Tuning a minibinder against a Spirochaetota aldolase

The binder covered a patch of helix and loop toward the C-terminal end of 2-dehydro-3-deoxyphosphogluconate aldolase from an unclassified Spirochaetota, where hydrophobic side chains lay among charged ones. All structures and binding effects described here were predicted by computer, and none was measured in a laboratory.

Target sequence: MNSKELKEVVRSERIVPILRTDSAKELEGVCAAVRDSGIKIIEFTMTIPGVIDELPRLKSKFPELVFGLGTVFSEQDAAAAIENGADFIVSPIAALNLVEPVKSRDKLLMLAAFTPTEIYTIHKAGSDVIKLFPASALTPSYIKAIKGPMPFVDIMPTGGIDLILGMQYLAGGAIAVGMGETVFNKEQIKRGNFEKIIAALKNARERLRGIVRK

Starting binder, 70 residues: SDDLEADINVLEALIEFLVDLIEEIEEVIEEMNSGGGSSEDDIEELAELMQQAYEIMEAIVEQIEEIANN

Co-folded model of the target and the binder:
Amino acid sequence: MNSKELKEVVRSERIVPILRTDSAKELEGVCAAVRDSGIKIIEFTMTIPGVIDELPRLKSKFPELVFGLGTVFSEQDAAAAIENGADFIVSPIAALNLVEPVKSRDKLLMLAAFTPTEIYTIHKAGSDVIKLFPASALTPSYIKAIKGPMPFVDIMPTGGIDLILGMQYLAGGAIAVGMGETVFNKEQIKRGNFEKIIAALKNARERLRGIVRK
Amino acid sequence: SDDLEADINVLEALIEFLVDLIEEIEEVIEEMNSGGGSSEDDIEELAELMQQAYEIMEAIVEQIEEIANN
């Protein structure tokens, strides 16, 4: 998929589940849970040991899933992730050095911003989606305020997004919401209780799909 | 008017979520009463569902206030 098609996956899915774990052991079980929930996208983080090396196998086993890699700071890691099958790259900062390596490969880029100037800057530089981070410091009215003068930006709030807040952000005009702990309970994953993970993901999918997005 | 429609949609979605959650709570209570007795896991599940219902009710009140101020 090219960057335009990948952006439409983000828009239609409304949620990007974000997995941060200290072991690669859980990746396959989590991918199966995402698949079984009907969600078609997942973001892994660079904090997972060996995550880039796992991508070819996971992509082969779950060809229906779109894979992202977050917590990316370097051009080298972005290029390596895409070469290993990542569909999109996410950074927690306005890492403009990632624009060329990601966009030249026609993949999706999500750089993070917090302020109107940062949002505009990374939009102009070529970030396909603006990761609004950390959203725990904000309210849904913030997106409405940003999109008034800049209706052309596509914003994904991330950080501390529970399901109610996610519904409110979508109604405010977010393209999608990034959710970690809300859908990926660390203790349930460690215990292998993937039925609970599937249930949380299905509930999130159902509620977010019910929102009329501005 | 588009802002009002979006605010009403959020309110409707929150109410629907609350109704579904109340139904889930009723199912848990019915199961606890009908045959197994109450386990610690059942009590914890019920407490979690009730906390979620409380949070949704707070969000509904906030949404009503948002609509009233527009």

The binder's first helix made most of the contacts. Its L14 lay against target I164 and M167, and its F17 against L163 and R207, while N9 hydrogen-bonded to the backbone of G210 and V212. Binder D3, D7 and D20 formed salt bridges with target K214, K144 and R207, respectively. From the second helix, I56 and A59 met target I164.

Each candidate carried one or more swaps in the binder and was compared with the reference, the best design up to that point.

The first candidate was E16R + F17I. E16 had grazed target R207, and F17 had rested on L163 and R207. The modelled interface deteriorated sharply, leaving no reliable pose. Arginine may have repelled R207, and isoleucine lacks the ring's broad face, but the two effects could not be separated.

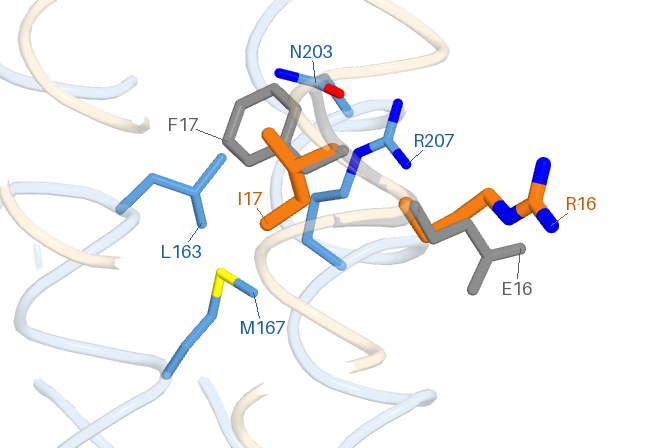
E16R + F17I overlaid on the earlier pose near target L163 and R207, with old side chains gray, new ones orange and target residues blue. Here and below, any dashes link polar atoms that lie close in one sampled model; the discussion ignores those that don't recur across predictions.

D3S + F17E replaced both the aspartate paired with target K214 and the ring lying on L163 and R207. This candidate was predicted to bind far more weakly and could not be placed with confidence. Serine cannot form a salt bridge, and glutamate probably suited the hydrophobic L163 poorly, despite the arginine nearby.

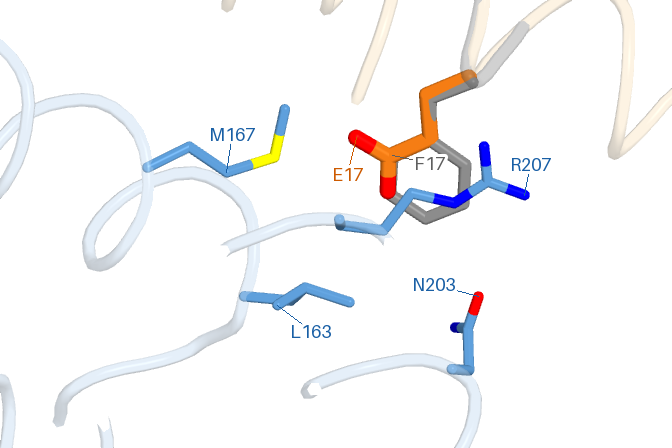
F17E superimposed on the earlier pose beside target L163, M167 and R207.

In D3A + N9E, the partner of target K214 changed along with the asparagine that bonded to the backbone of G210 and V212. The pair was expected to hurt badly, and no dependable arrangement emerged. Besides the loss of charge at position 3, a likely problem was that charged glutamate cannot donate hydrogen bonds as asparagine does.

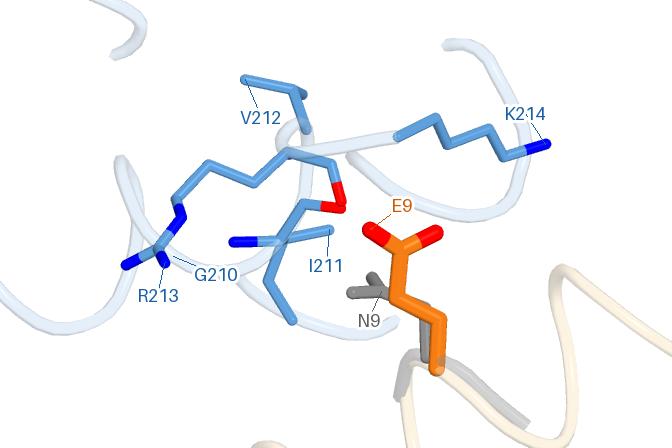
N9E beside the target stretch from G210 to K214.

A13I + L14F enlarged an alanine that had brushed target M167 and I211 and a leucine that had contacted I164 and M167. Predicted binding was essentially unchanged, so the reference stayed. I13 reached G210 and I211, F14 lay on M167 and Q168, and binder D7 traded K144 for K214. The extra bulk seemed to rearrange contacts without a net gain.

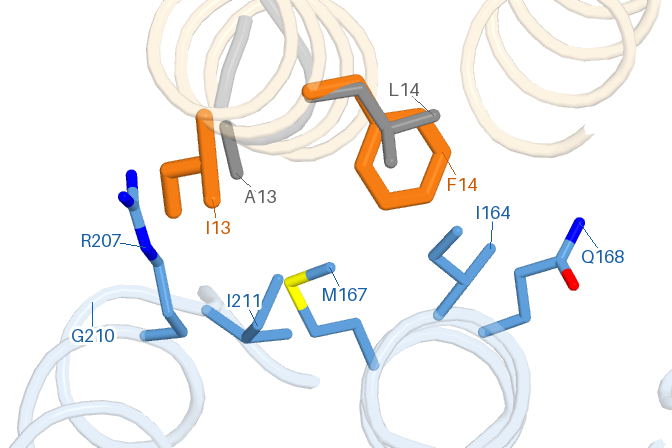
A13I + L14F among target I164, M167, Q168, G210 and I211.

Next came A6I, at an alanine that had only skimmed target A171. The swap was predicted to boost binding and became part of the reference. I6 settled against A171 and K214, probably filling space that alanine had left open. Lysine's long hydrocarbon stem can serve as a surface for such a side chain.

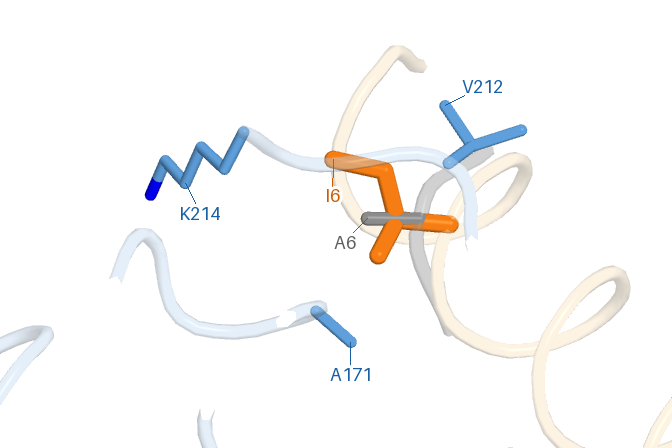
A6I with target A171, V212 and K214.

E45L + E55Q + Q63I altered the second helix, where E45 had faintly contacted target K196, E55 had grazed I164, and Q63 had no lasting partner. The modelled interface deteriorated. L45 made no stable contact, while Q55 and I63 only brushed I164 and Q168. Binder D3 switched from K214 to K144, N9 lost its bond to G210, and I56 left I164, suggesting a shift in how the binder sat.

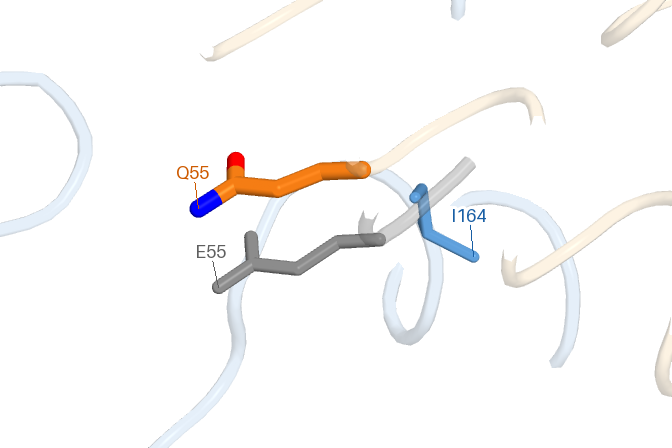
E55Q next to target I164.

D3L + I6L changed the aspartate bridging to target K214 and the isoleucine resting on A171 and K214. The combination was predicted to diminish binding severely and gave no trustworthy pose. Every replacement of D3 so far had removed its charge and fared poorly, though always alongside another swap. Leucine's different branching at position 6 could also have mattered.

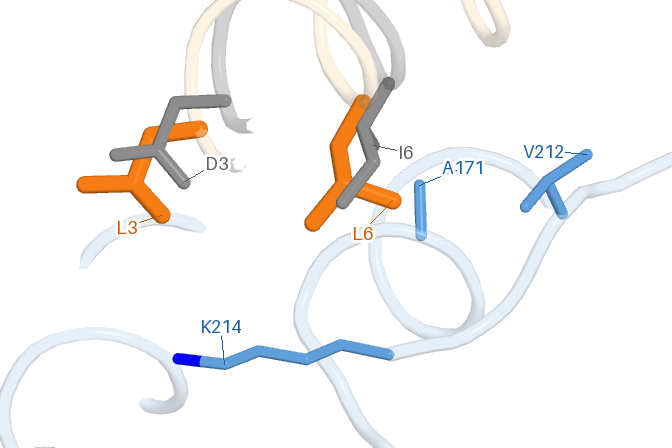
D3L + I6L near target A171, V212 and K214.

Q63R stood alone, at a glutamine with no persistent target contact. It was expected to hurt greatly, and the binder's placement became uncertain. The old contacts did not explain so large an effect.

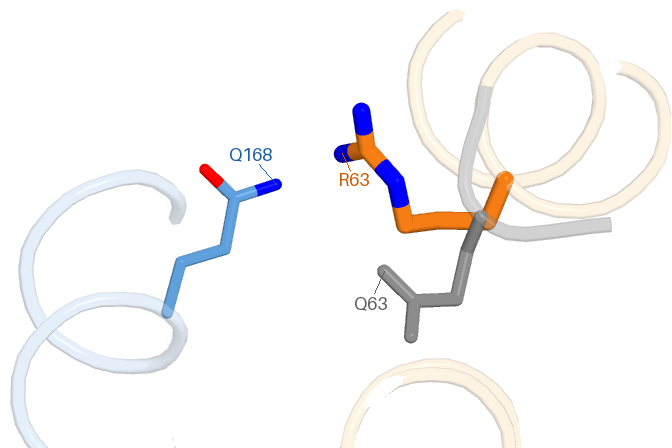
Q63R in the vicinity of target Q168.

E55K + I56K put lysines at two positions facing target I164, which E55 had skimmed and I56 had pressed against. The candidate was predicted to bind much more weakly, with no convincing pose. Covering an isoleucine with a charged side chain is usually costly, so K56 was a plausible cause, although it was not isolated.

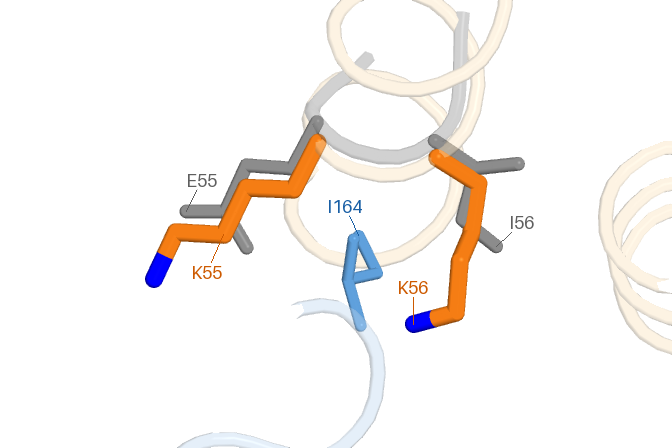
E55K + I56K laid over the earlier pose at target I164.

V10T + F17S involved a valine in slight contact with target A171 and the ring on L163 and R207. The modelled interface deteriorated drastically and lost any well-defined placement. Both swaps introduced hydroxyl groups at hydrophobic positions, and serine probably left much of the ring's space empty.

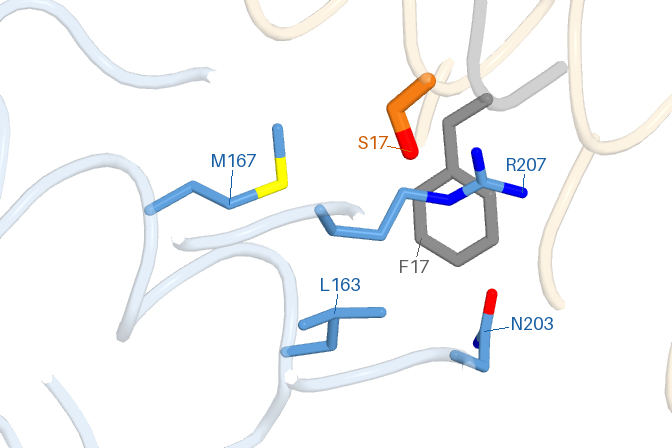
F17S facing target L163, M167, N203 and R207.

F17K changed only that ring, the partner of target L163 and R207. It was predicted to diminish binding steeply, and no reliable pose remained. This single swap showed that position 17 mattered in its own right. Together with the isoleucine, glutamate and serine variants, it suggested a need for an aromatic side chain, with lysine perhaps also repelling R207.

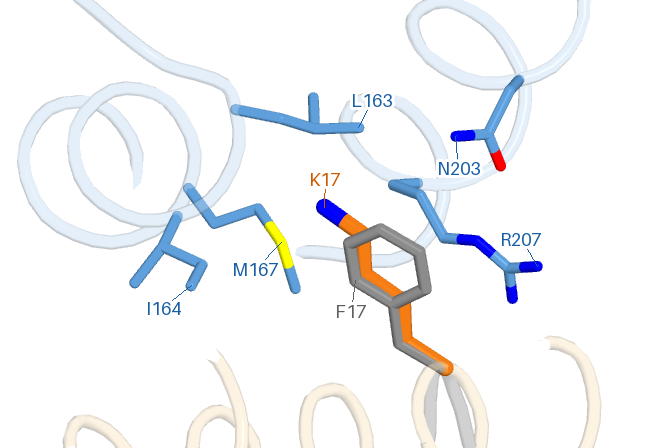
F17K overlaid on the earlier pose near target L163, I164 and R207.

E45K reversed the charge of the glutamate that had lightly touched target K196. The swap was expected to hurt. K45 found no lasting partner, like L45 before it, so a negative charge here may have offered a useful attraction to K196 even without close contact.

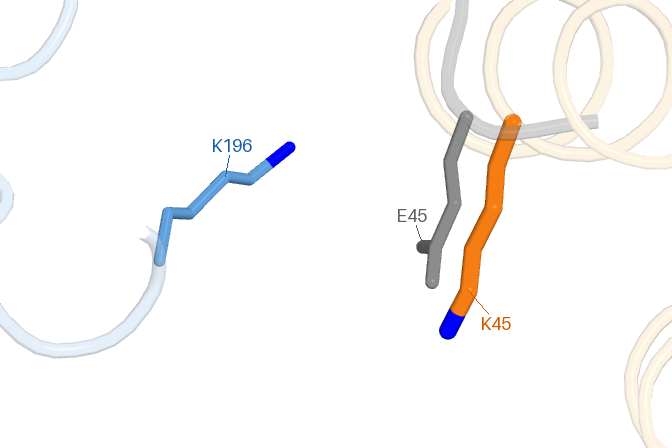
E45K near target K196.

E5R + D7E changed two residues that lacked stable target contacts in the current reference, although D7 had paired with K144 in the starting design. The modelled interface improved, and both swaps were kept. E7 formed a salt bridge with K144, while R5 grazed V212. Glutamate's extra methylene may have made the lysine easier to reach, but the gain belonged to the pair.

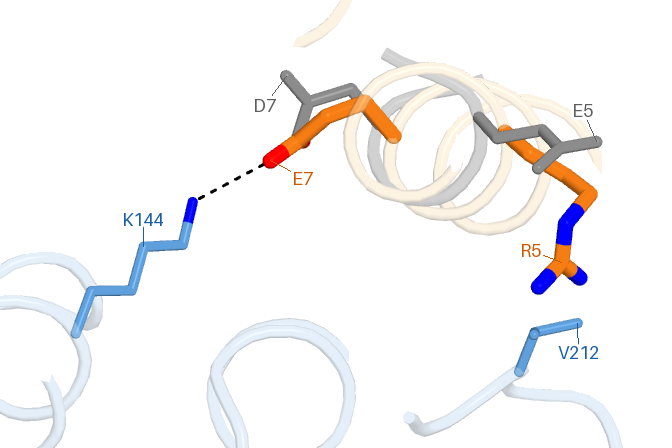
E5R + D7E with target K144 and V212.

R5W + A13S + I56F replaced residues that had brushed target V212, skimmed M167 and I211, and rested on I164, respectively. This candidate was predicted to bind far more weakly and had no credible pose. The large rings might have crowded the interface, or serine might have suited its hydrophobic neighbours poorly.

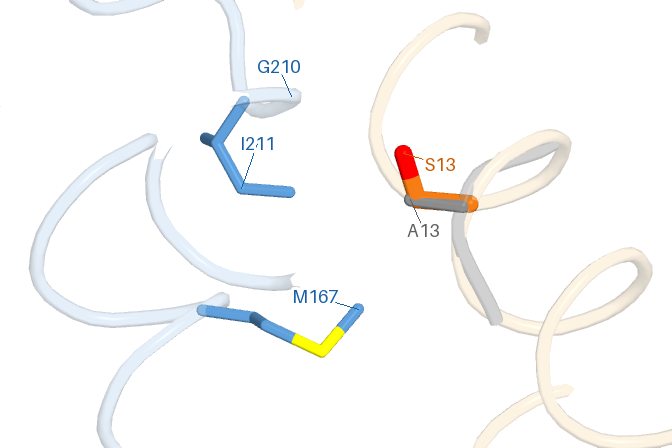
A13S beside target M167, G210 and I211.

F17Y + Q52E added a hydroxyl to the ring on target L163 and R207 and a charge at a position with no regular contact. Predicted binding stayed about level, and neither swap was adopted at this point. Y17 kept both partners and E52 gained none, consistent with the aromatic ring being the important feature at position 17.

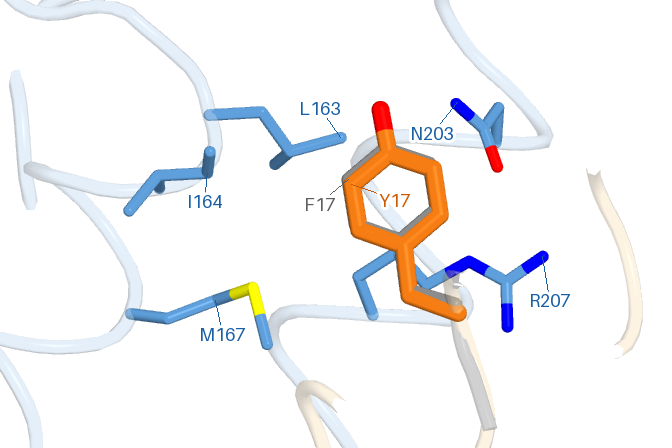
F17Y against target L163, M167 and R207.

V10L + F17Y combined that ring swap, over target L163 and R207, with a change to the valine that had grazed A171. The pair was predicted to boost binding and became the new reference. L10 reached M167, Q168 and A171, and Y17 added M167, although binder L14 and A59 lost contact with I164, and N9 with I211. Since tyrosine had appeared in a neutral candidate, leucine's longer reach was the likelier explanation, but it was never tested alone.

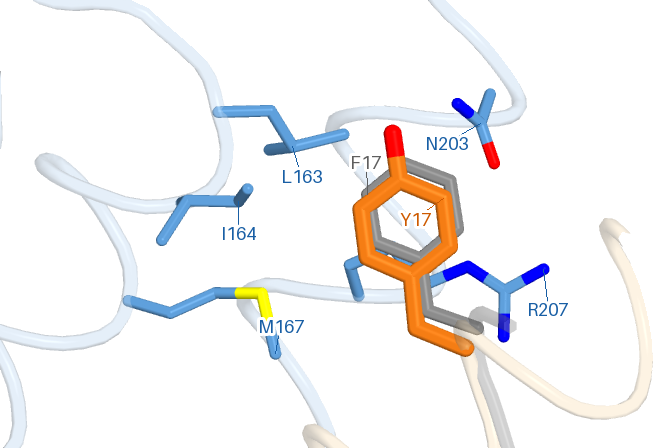
F17Y surrounded by target L163, I164, M167, N203 and R207.

Q52E + I56V + N70Q trimmed the isoleucine on target I164 and changed two residues without lasting contacts. The candidate was predicted to bind more tightly, and all three swaps were carried forward. V56 still lay on I164, E52 brushed it, Q70 had no stable partner, and Y17 lost its contact with M167. These contacts offered no clear explanation, though a compact hydrophobic residue at position 56 may have fitted better than lysine or phenylalanine had.

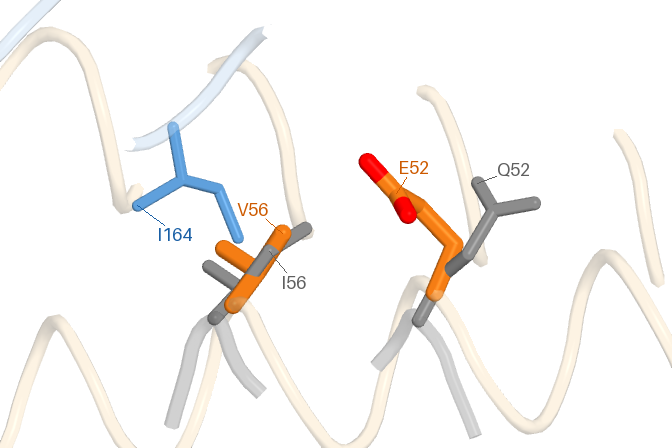
Q52E + I56V around target I164.

L10Q + E16N replaced the leucine spanning target M167, Q168 and A171 and the glutamate skimming R207. The modelled interface deteriorated markedly, with no dependable pose. Like threonine earlier, glutamine brought polarity to a hydrophobic position, which may have been costly, though losing the charge of E16 could also have contributed.

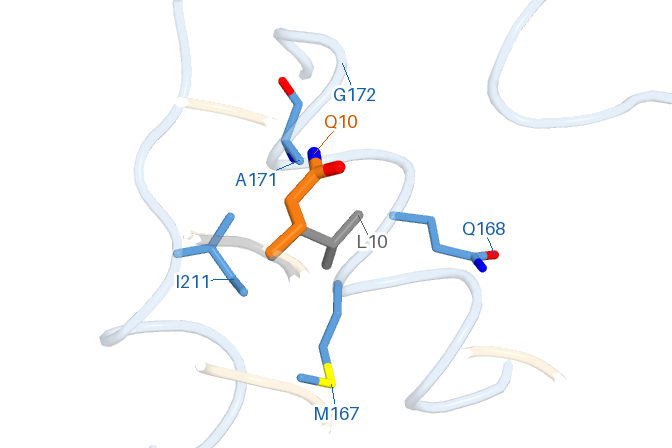
L10Q superimposed on the earlier pose near target M167, Q168 and A171.

The best design overall was therefore the reference established by Q52E + I56V + N70Q. It differed from the start by E5R + A6I + D7E + V10L + F17Y + Q52E + I56V + N70Q, had a confidently modelled interface, and was predicted to bind far more tightly than the starting binder.

Final binder: SDDLRIEINLLEALIEYLVDLIEEIEEVIEEMNSGGGSSEDDIEELAELMQEAYEVMEAIVEQIEEIANQ

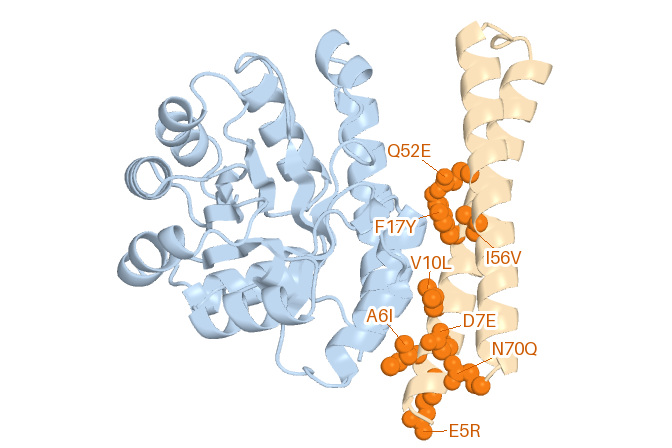
The whole final complex, with the target pale blue, the binder pale orange and side chains that differ from the start as orange spheres.

For this target, the predictions favored a hydrophobic stripe along the binder's first helix: isoleucine at position 6 against target A171 and K214, leucine at 10 against M167, Q168 and A171, leucine at 14 on M167, and phenylalanine or tyrosine at 17 over L163 and R207. On the second helix, they favored a compact hydrophobic residue at 56 to cover target I164. Around this stripe, the best model used acidic residues at 3, 7 and 20 to pair with target K214, K144 and R207, and asparagine at 9 to bond with the backbone of G210 and V212.

The clearest predicted liabilities, each seen as a single swap, were lysine at 17 or 45 and arginine at 63. With less certainty, because those swaps came in groups, the predictions also argued against other nonaromatic residues at 17, polar residues at 10, lysine or a large ring at 56, and giving up D3 or N9.